# Study questions: a nanobody against the bacterial ribonuclease VapC

The target is Ribonuclease VapC, a bacterial protein of the family best known as the toxin half of toxin–antitoxin pairs; the chain used here may be only one domain of it.

Target sequence: MRAVLDTNVIISRYLTPHGRVARIVDLWEADAFELIVSEVILSEYGRVLRYPRHRRVHRLTDTQLAELDDAFREFSELITPDETPAVIEDERDDDHFLAAAAAGRVDGLVTGDPHLLKLGIYRGIPILRPADFLARYFHE

The binder is a nanobody, a single antibody domain that usually binds through three loops, CDR1, CDR2 and CDR3.

Starting binder sequence: QVQLVESGGGLVQPGGRLRLSCAASGFTFRPYLMQWYRQSPGTERELVAAIRLFYGATDYGDSVKGRFTISRDNAKTTVYLEMNSLKPEDTATYYCSASGADRQYWGRGTQVTVSS

Backbone model:
């Protein structure tokens, strides 16, 4: 089972470690599904984890953040989307998640972003809240 | 089948040191969290230490913070508990636990006795 996780789903694990969102990342760390990433997504994960407001909450050291960067790259399937320009124009701020989901032929894109969620389905790919992803693929 | 094998327990003097090991094998999904718990007769199990195998973040029970250190072997699903400045109240059966995608698994335990 293959999924793209938006940045807020990923970072929420490290901000609130005991909720449904944390469960999804724990399942990925346990190799229960394949996380699909692109270079842009990896860069965004690393950058957003390093925002001062997030550092104050997760309290991860620079060494631990570097280990996370390495782990995201090593334990995810890295894909390079085709240049997917104007086709995704109406959701430009989130274009890279949709591009990765299509190029990666994923079974779900997991997000809390209303702009993505209102699409419902993108090129046959369901766009799911964390709770709906767990219910659909892990019966949770 | 999933196996957790603890070792390194024994009898030690107050102020002494011990190193526990726990080797995990047989997982369908690799564990993401490994923990040490302890239990004395007539008490409930209490968390001693935890480590996230993926990026090494640790957590400790209040009574052992600063005296015990949990660590992992990156190449293996093995965790260690370095116990320093041991006290008689640390006497307990120490259990290794591992959380997989499906459930939490437990070892058989190893006895630590701190006595003069």
């Amino acid at each position: 089972m293959r999924a793209v996780l938006d940045t807020n789903v990923i970072i929420s694990r490290y901000l609130t470690p005991h909720g449904r969102v944390a469960r999804i990342v724990d399942l990925w760390e346990a190799d229960a599904f394949e996380l699909i990433v692109s270079e842009v997504i990896l860069s965004e994960y690393g950058r957003v984890l390093r925002y001062p407001r997030h550092r104050r909450v997760h309290r991860l050291t620079d060494t631990q953040l570097a280990e996370l960067d390495d782990a995201f790259r090593e334990f995810s399937e890295l894909i390079t989307p085709d240049e997917t320009p104007a086709v995704i124009e109406d959701e430009r701020d989130d274009d890279h998640f949709l591009a990765a989901a299509a190029a990666g032929r994923v079974d779900g894109l997991v997000t809390g972003d209303p702009h993505l969620l209102k699409l419902g389905i993108y090129r046959g790919i369901p766009i799911l809240r964390p709770a709906d992803f767990l219910a659909r693929y892990f019966h949770e | 089948q999933v196996q957790l094998v603890e070792s390194g327990g024994g009898l030690v003097q107050p102020g002494g040191r011990l190193r526990l090991s726990c080797a995990a094998s047989g997982f369908t999904f690799r564990p993401y969290l490994m923990q040490w718990y302890r239990q004395s007769p007539g008490t409930e199990r209490e968390l001693v230490a935890a480590i996230r195998l993926f990026y090494g973040a640790t957590d400790y029970g209040d009574s052992v913070k600063g005296r015990f250190t949990i660590s992992r072997d990156n190449a293996k699903t093995t965790v260690y508990l370095e116990m320093n400045s041991l006290k008689p109240e640390d006497t307990a059966t120490y259990y290794c636990s591992a959380s997989g995608a499906d459930r939490q698994y437990w070892g058989r335990g190893t006895q630590v006795t701190v006595s003069s």

Residues are numbered sequentially along each chain, not by an antibody scheme. Structures and outcomes alike come from computer prediction, not from measurement, and real binding may differ.

In the starting model, the nanobody sits mainly on helices of the target, with a few loop residues at the edges. From CDR1, Phe29 packs on the target's Asp31 and Ala32, and Tyr32 on its Asp26, Glu29 and Ala30. From CDR2, Phe54 lies against Trp28, Glu29, Ala71 and Phe75, while Tyr55 packs on Tyr14, Leu60 and Leu68. The binder's Arg52 pairs with the target's Asp26 but also lies close to Arg13, a like charge. Framework Arg72 forms a salt bridge with Glu67, and the backbone of Ala101 in CDR3 hydrogen-bonds to Arg23.

Each question below compares a design with the template, meaning the best design so far.

1. Would F54L disrupt binding to the target? The template's Phe54, in CDR2, packs on the target's Trp28, Glu29, Ala71 and Phe75. No, the model predicts that it enhances binding, and this design becomes the template. Leu54 keeps all four contacts. Elsewhere, the binder's Arg52 gains a salt bridge with Glu29, while Phe29 no longer packs on Asp31. Leucine is still greasy but less bulky than phenylalanine, which may ease the fit here.

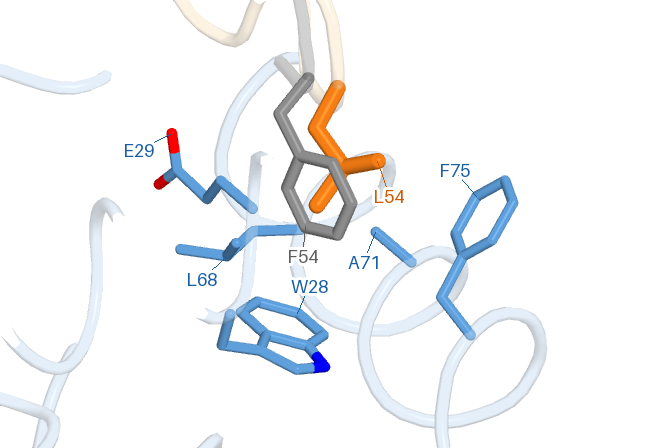
Close-up of F54L, with the old side chain in gray, the new one in orange, and the target's Trp28, Glu29, Leu68, Ala71 and Phe75 in blue. Each close-up shows one of several predicted models, with close polar atoms joined by dashes; a bond that most other predictions lack is treated as absent in the text.

2. Would Y32H and Y55H together be a step backward for this binder? In the template, Tyr32 of CDR1 packs on the target's Asp26, Glu29 and Ala30, and Tyr55 of CDR2 packs on Tyr14 and Leu68. Yes, binding is predicted to worsen greatly, so the template stays. The model settles on no reliable placement, leaving no new contacts to read. Histidine is smaller and more polar than tyrosine, which probably suits these packed positions less well, but the pair can't show which substitution matters more.

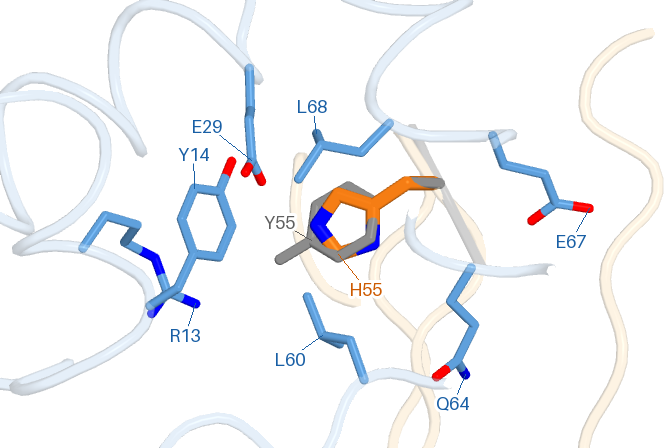
Close-up of Y55H, laid onto the template's pose, with the target's Arg13, Tyr14, Glu29, Leu60, Gln64, Glu67 and Leu68.

3. Does A101G reduce the binder's affinity for the target? Ala101 sits in CDR3, where its backbone hydrogen-bonds to the target's Arg23. Yes, affinity is predicted to fall sharply, and the template is kept. No trustworthy pose emerges for the variant. Glycine has the same backbone groups, so the lost contact is not explained by missing chemistry; glycine's extra flexibility may leave the loop less well held.

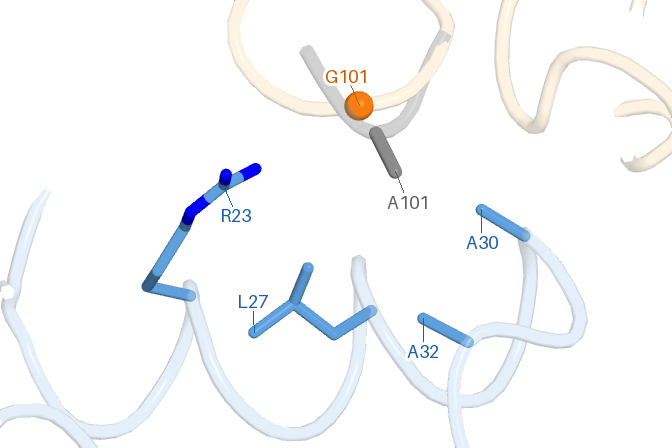
Close-up of A101G, laid onto the template's pose, with the target's Arg23, Leu27, Ala30 and Ala32.

4. Does Y55D confer improved recognition of the target? The residue replaced is the CDR2 tyrosine that packs on the target's Tyr14 and Leu68. No, recognition is predicted to be far worse, and the template does not change. The interface can't be modelled with confidence, so what Asp55 would touch is unknown. A small, negatively charged side chain offers no aromatic surface for that packing, a likely part of the trouble.

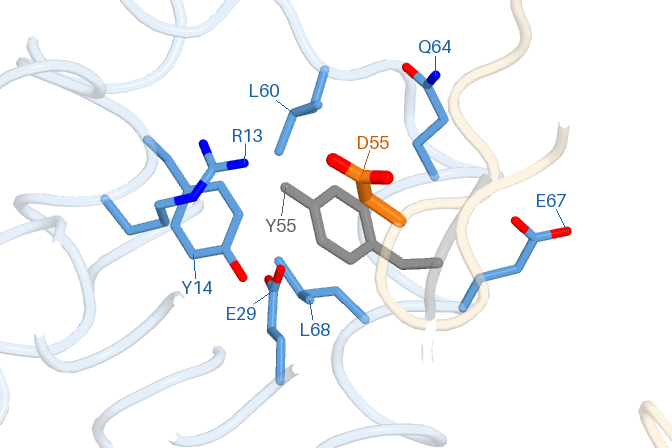
Close-up of Y55D, with the target's Arg13, Tyr14, Glu29, Leu60, Gln64, Glu67 and Leu68.

5. If Y55R were the only difference from the template, would binding remain the same? Again Tyr55 gives up its packing on the target's Tyr14 and Leu68, this time to a long, positively charged side chain. No, binding is predicted to decrease greatly, and the template holds. Here too the model finds no dependable arrangement. Arginine has the length but not the aromatic ring, and its charge is probably a poor match for a leucine neighbor.

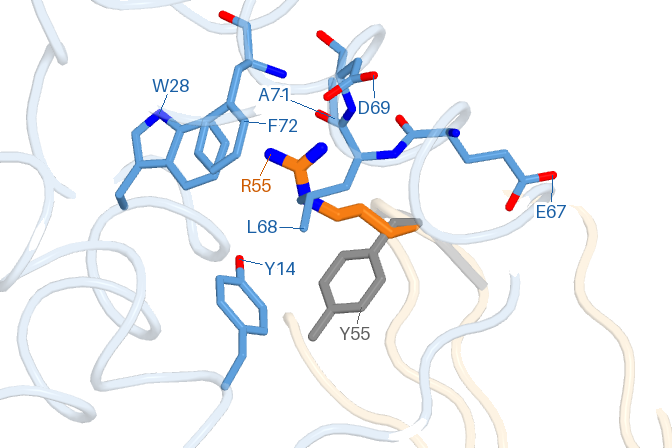
Close-up of Y55R, laid onto the template's pose, with the target's Tyr14, Trp28, Glu67, Leu68, Asp69, Ala71 and Phe72.

6. Is the R30Y variant worse at binding the target than the template? Arg30, in CDR1, does several jobs: its side chain hydrogen-bonds to the backbone of the target's Glu29, forms a salt bridge with Asp31, and packs on Asp31 and Phe75. Yes, it is predicted to be worse, and the template remains. Tyr30 keeps only a backbone-to-backbone hydrogen bond with Ala30. Tyrosine carries no positive charge to pair with Asp31, which plausibly accounts for some of the loss.

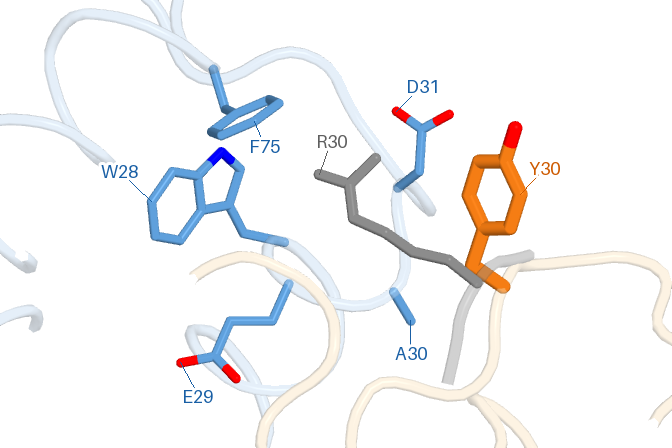
Close-up of R30Y, with the target's Trp28, Glu29, Ala30, Asp31 and Phe75.

7. Would D102F disrupt binding to the target? Asp102 lies in CDR3 and makes no steady contact with the target in the template. No, binding is predicted to improve, and the design becomes the new template. Phe102 now packs on the target's Leu27 and Phe138. A large aromatic side chain suits these two greasy neighbors, so the likely gain is contact where the aspartate had none.

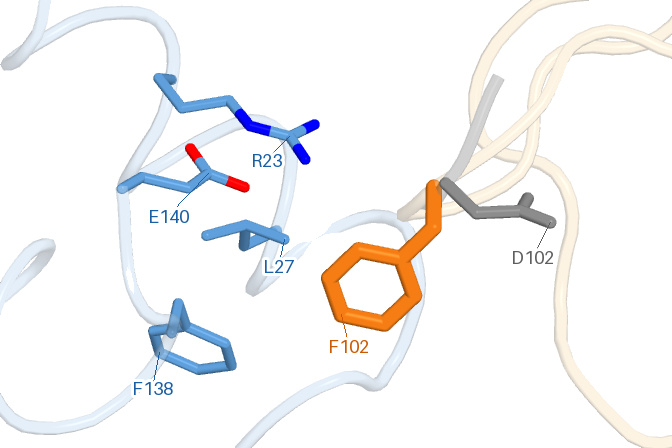
Close-up of D102F, with the target's Arg23, Leu27, Phe138 and Glu140.

8. Would R30K be a step backward for this binder? In the current template, the side chain of Arg30 hydrogen-bonds to the backbone of the target's Glu29 and packs on Asp31 and Phe75. Yes, a large one by prediction, and the template is retained. Lys30 makes only slight contact with Ala30 and Asp31, and the binder's Tyr55 loses its packing on Leu60. Lysine keeps the positive charge but has a smaller, less versatile hydrogen-bonding group, so charge alone seems not to be enough.

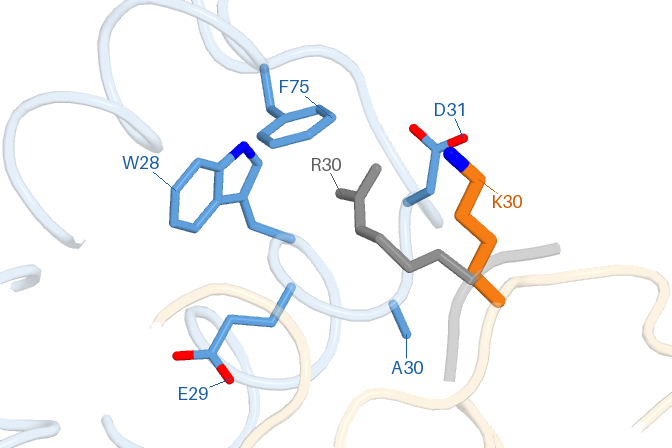
Close-up of R30K, with the target's Trp28, Glu29, Ala30, Asp31 and Phe75.

9. Do F29G and R103N together reduce the binder's affinity for the target? Phe29, in CDR1, now only grazes the target's Ala30, and Arg103, in CDR3, has no steady contact with the target. No, affinity is predicted to increase, and this design becomes the template. Gly29 lies lightly against Ala30 and Asp31, and Asn103 still makes no steady contact. Next door, Arg30 gains packing on Ala30 and a backbone-to-backbone hydrogen bond with it. Small, flexible glycine may let Arg30 settle closer, but the two substitutions are not separated.

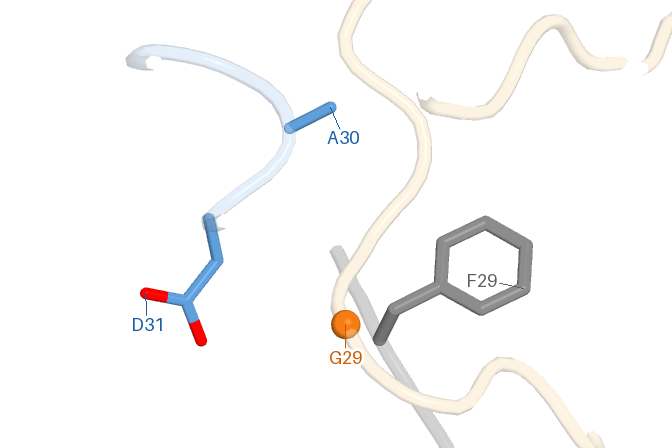
Close-up of F29G, with the target's Ala30 and Asp31.

10. Does A101I confer improved recognition of the target? This is the CDR3 alanine whose backbone hydrogen-bonds to the target's Arg23. No, recognition is predicted to worsen greatly, and the template stands. The model cannot place the variant convincingly. Isoleucine could in principle make the same backbone bond, so its much bulkier side chain may be what the site cannot accommodate.

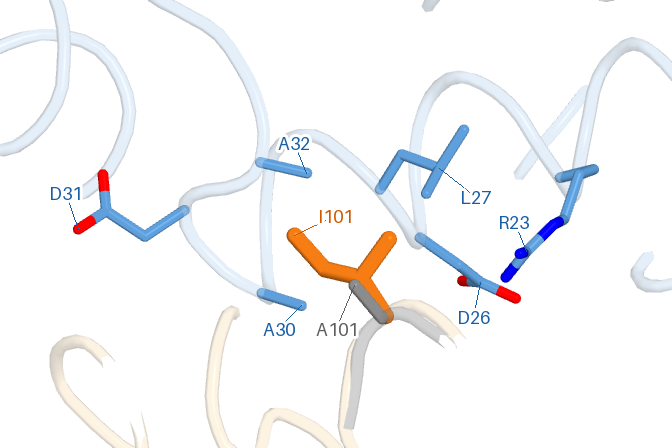
Close-up of A101I, laid onto the template's pose, with the target's Arg23, Asp26, Leu27, Ala30, Asp31 and Ala32.

11. If R30Y and R52S were the only differences from the template, would binding remain the same? Arg30 holds the target's Glu29 and Ala30 by hydrogen bonds and packs on Ala30, Asp31 and Phe75. Arg52, in CDR2, forms a salt bridge with Asp26 despite lying near the like-charged Arg13. No, binding is predicted to drop severely, and the template is unchanged. No firm pose remains to interpret. Both replacements remove a positive charge facing acidic target residues, a probable cost, though their shares can't be divided.

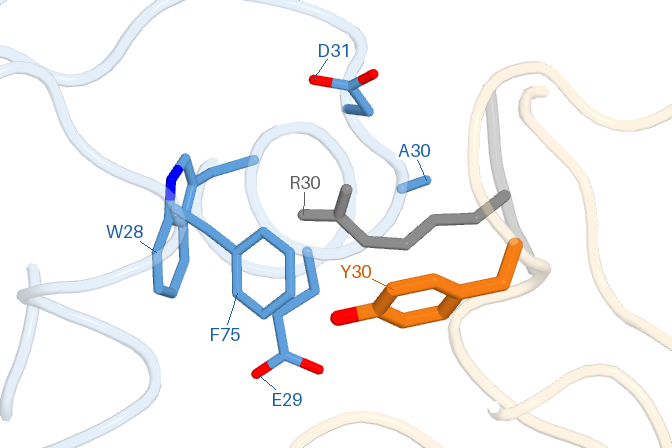
Close-up of R30Y, laid onto the template's pose, with the target's Trp28, Glu29, Ala30, Asp31 and Phe75.

12. Is the Y55N variant worse at binding the target than the template? Tyr55 now packs on the target's Tyr14, Leu60, Glu67 and Leu68. Yes, it is predicted to be much worse, and the template is kept. The modelled interface is too uncertain to assign contacts to Asn55. Asparagine is uncharged, so charge is not the issue here; it is small and polar, and probably cannot replace the ring's broad packing.

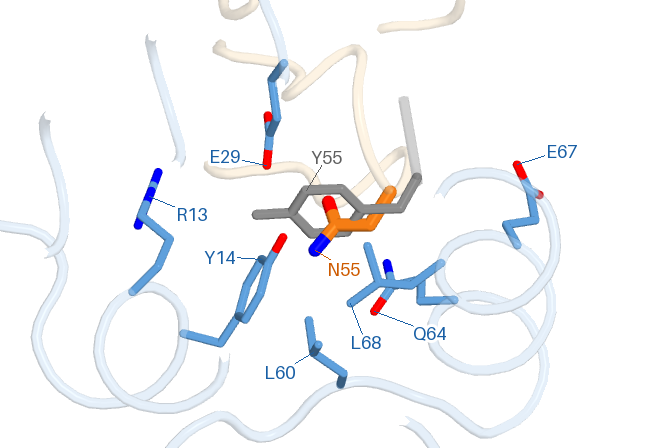
Close-up of Y55N, laid onto the template's pose, with the target's Arg13, Tyr14, Glu29, Leu60, Gln64, Glu67 and Leu68.

13. Would R30Q and A57L together disrupt binding to the target? Arg30 has the hydrogen bonds and packing described in question 11, while Ala57, in CDR2, lightly touches the target's Leu60 and Gln64. Yes, binding is predicted to be worse, and the template stays. Gln30 only brushes Ala30, whereas Leu57 packs on Leu60. The binder's Tyr55 shifts toward Tyr14 and Glu29, hydrogen-bonding to both, but gives up Leu60 and Glu67; Leu54 loses Ala71. Glutamine is polar but uncharged, which may explain its weaker hold beside Asp31.

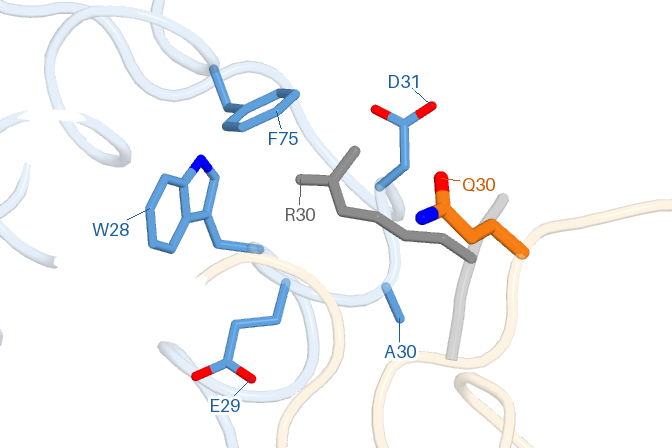
Close-up of R30Q, with the target's Trp28, Glu29, Ala30, Asp31 and Phe75.

14. Would R52Y and G100F together be a step backward for this binder? Arg52 has its salt bridge with the target's Asp26, and Gly100, in CDR3, just touches Ala30. Yes, binding is predicted to worsen greatly, so the template is not replaced. Neither new side chain can be positioned with confidence. Tyrosine cannot supply the charge that pairs with Asp26, and phenylalanine adds much bulk at a glycine; either could be to blame.

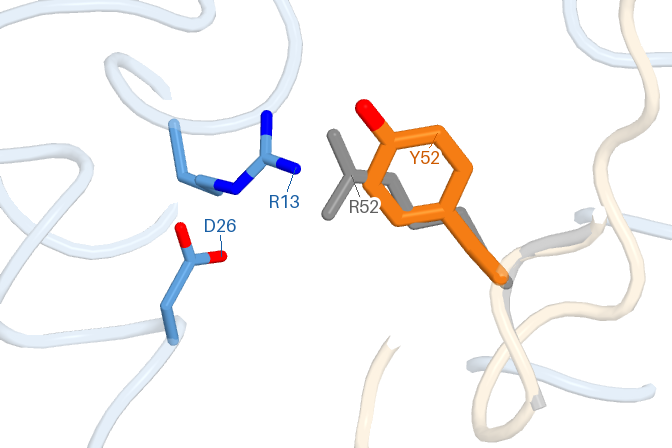
Close-up of R52Y, laid onto the template's pose, with the target's Arg13 and Asp26.

15. Does A57L reduce the binder's affinity for the target? Here the CDR2 alanine that lightly touches the target's Leu60 and Gln64 is replaced on its own. No, affinity is predicted to hold about steady, and the template is retained. Leu57 packs on Leu60, and Tyr55 gains hydrogen bonds to Tyr14 and Glu29. Against that, Arg30 loses its backbone bond with Ala30 and its packing on Phe75, and Leu54 loses Ala71. Gains and losses may roughly cancel. The result also suggests that R30Q carried most of the harm in question 13.

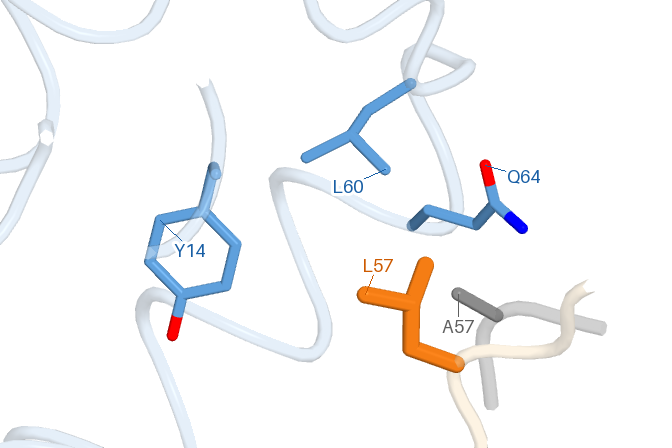
Close-up of A57L, with the target's Tyr14, Leu60 and Gln64.

The best design is therefore the template set in question 9, which carries F29G, F54L, D102F and R103N. It is predicted to bind far better than the starting design.

Final binder sequence: QVQLVESGGGLVQPGGRLRLSCAASGFTGRPYLMQWYRQSPGTERELVAAIRLLYGATDYGDSVKGRFTISRDNAKTTVYLEMNSLKPEDTATYYCSASGAFNQYWGRGTQVTVSS

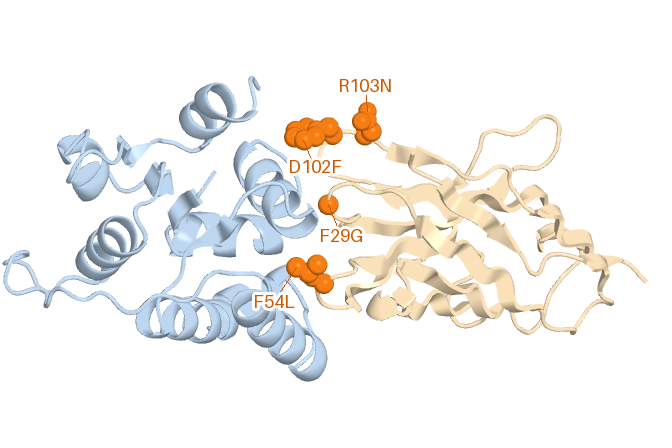
The whole final complex, with the target in pale blue, the binder in pale orange, and the side chains that differ from the start shown as orange spheres.

What does this target want from a binder? The predictions favor a broad aromatic residue at position 55, packed among the target's Tyr14, Leu60 and Leu68. Aspartate, arginine and asparagine each fail there alone, and histidine fails alongside Y32H, so small, polar or charged replacements are best avoided. Position 30 favors arginine, which combines charge, reach and hydrogen bonding near Glu29 and Asp31; tyrosine and lysine are both predicted to be worse, and glutamine probably is too.

At 101, alanine is favored over both the smaller glycine and the larger isoleucine, though the contacts do not fully say why. Greasy side chains suit position 54, where leucine is preferred to phenylalanine beside Trp28 and Phe75, and position 102, where phenylalanine meets Leu27 and Phe138. Position 57 tolerates alanine or leucine.

Other lessons are less certain. Arg52 probably helps by facing Asp26, but it was only replaced together with other residues. The same doubt applies to Tyr32, and to the benefit of glycine at 29. Arg72, paired with Glu67, was never varied, so keeping it is merely the cautious choice.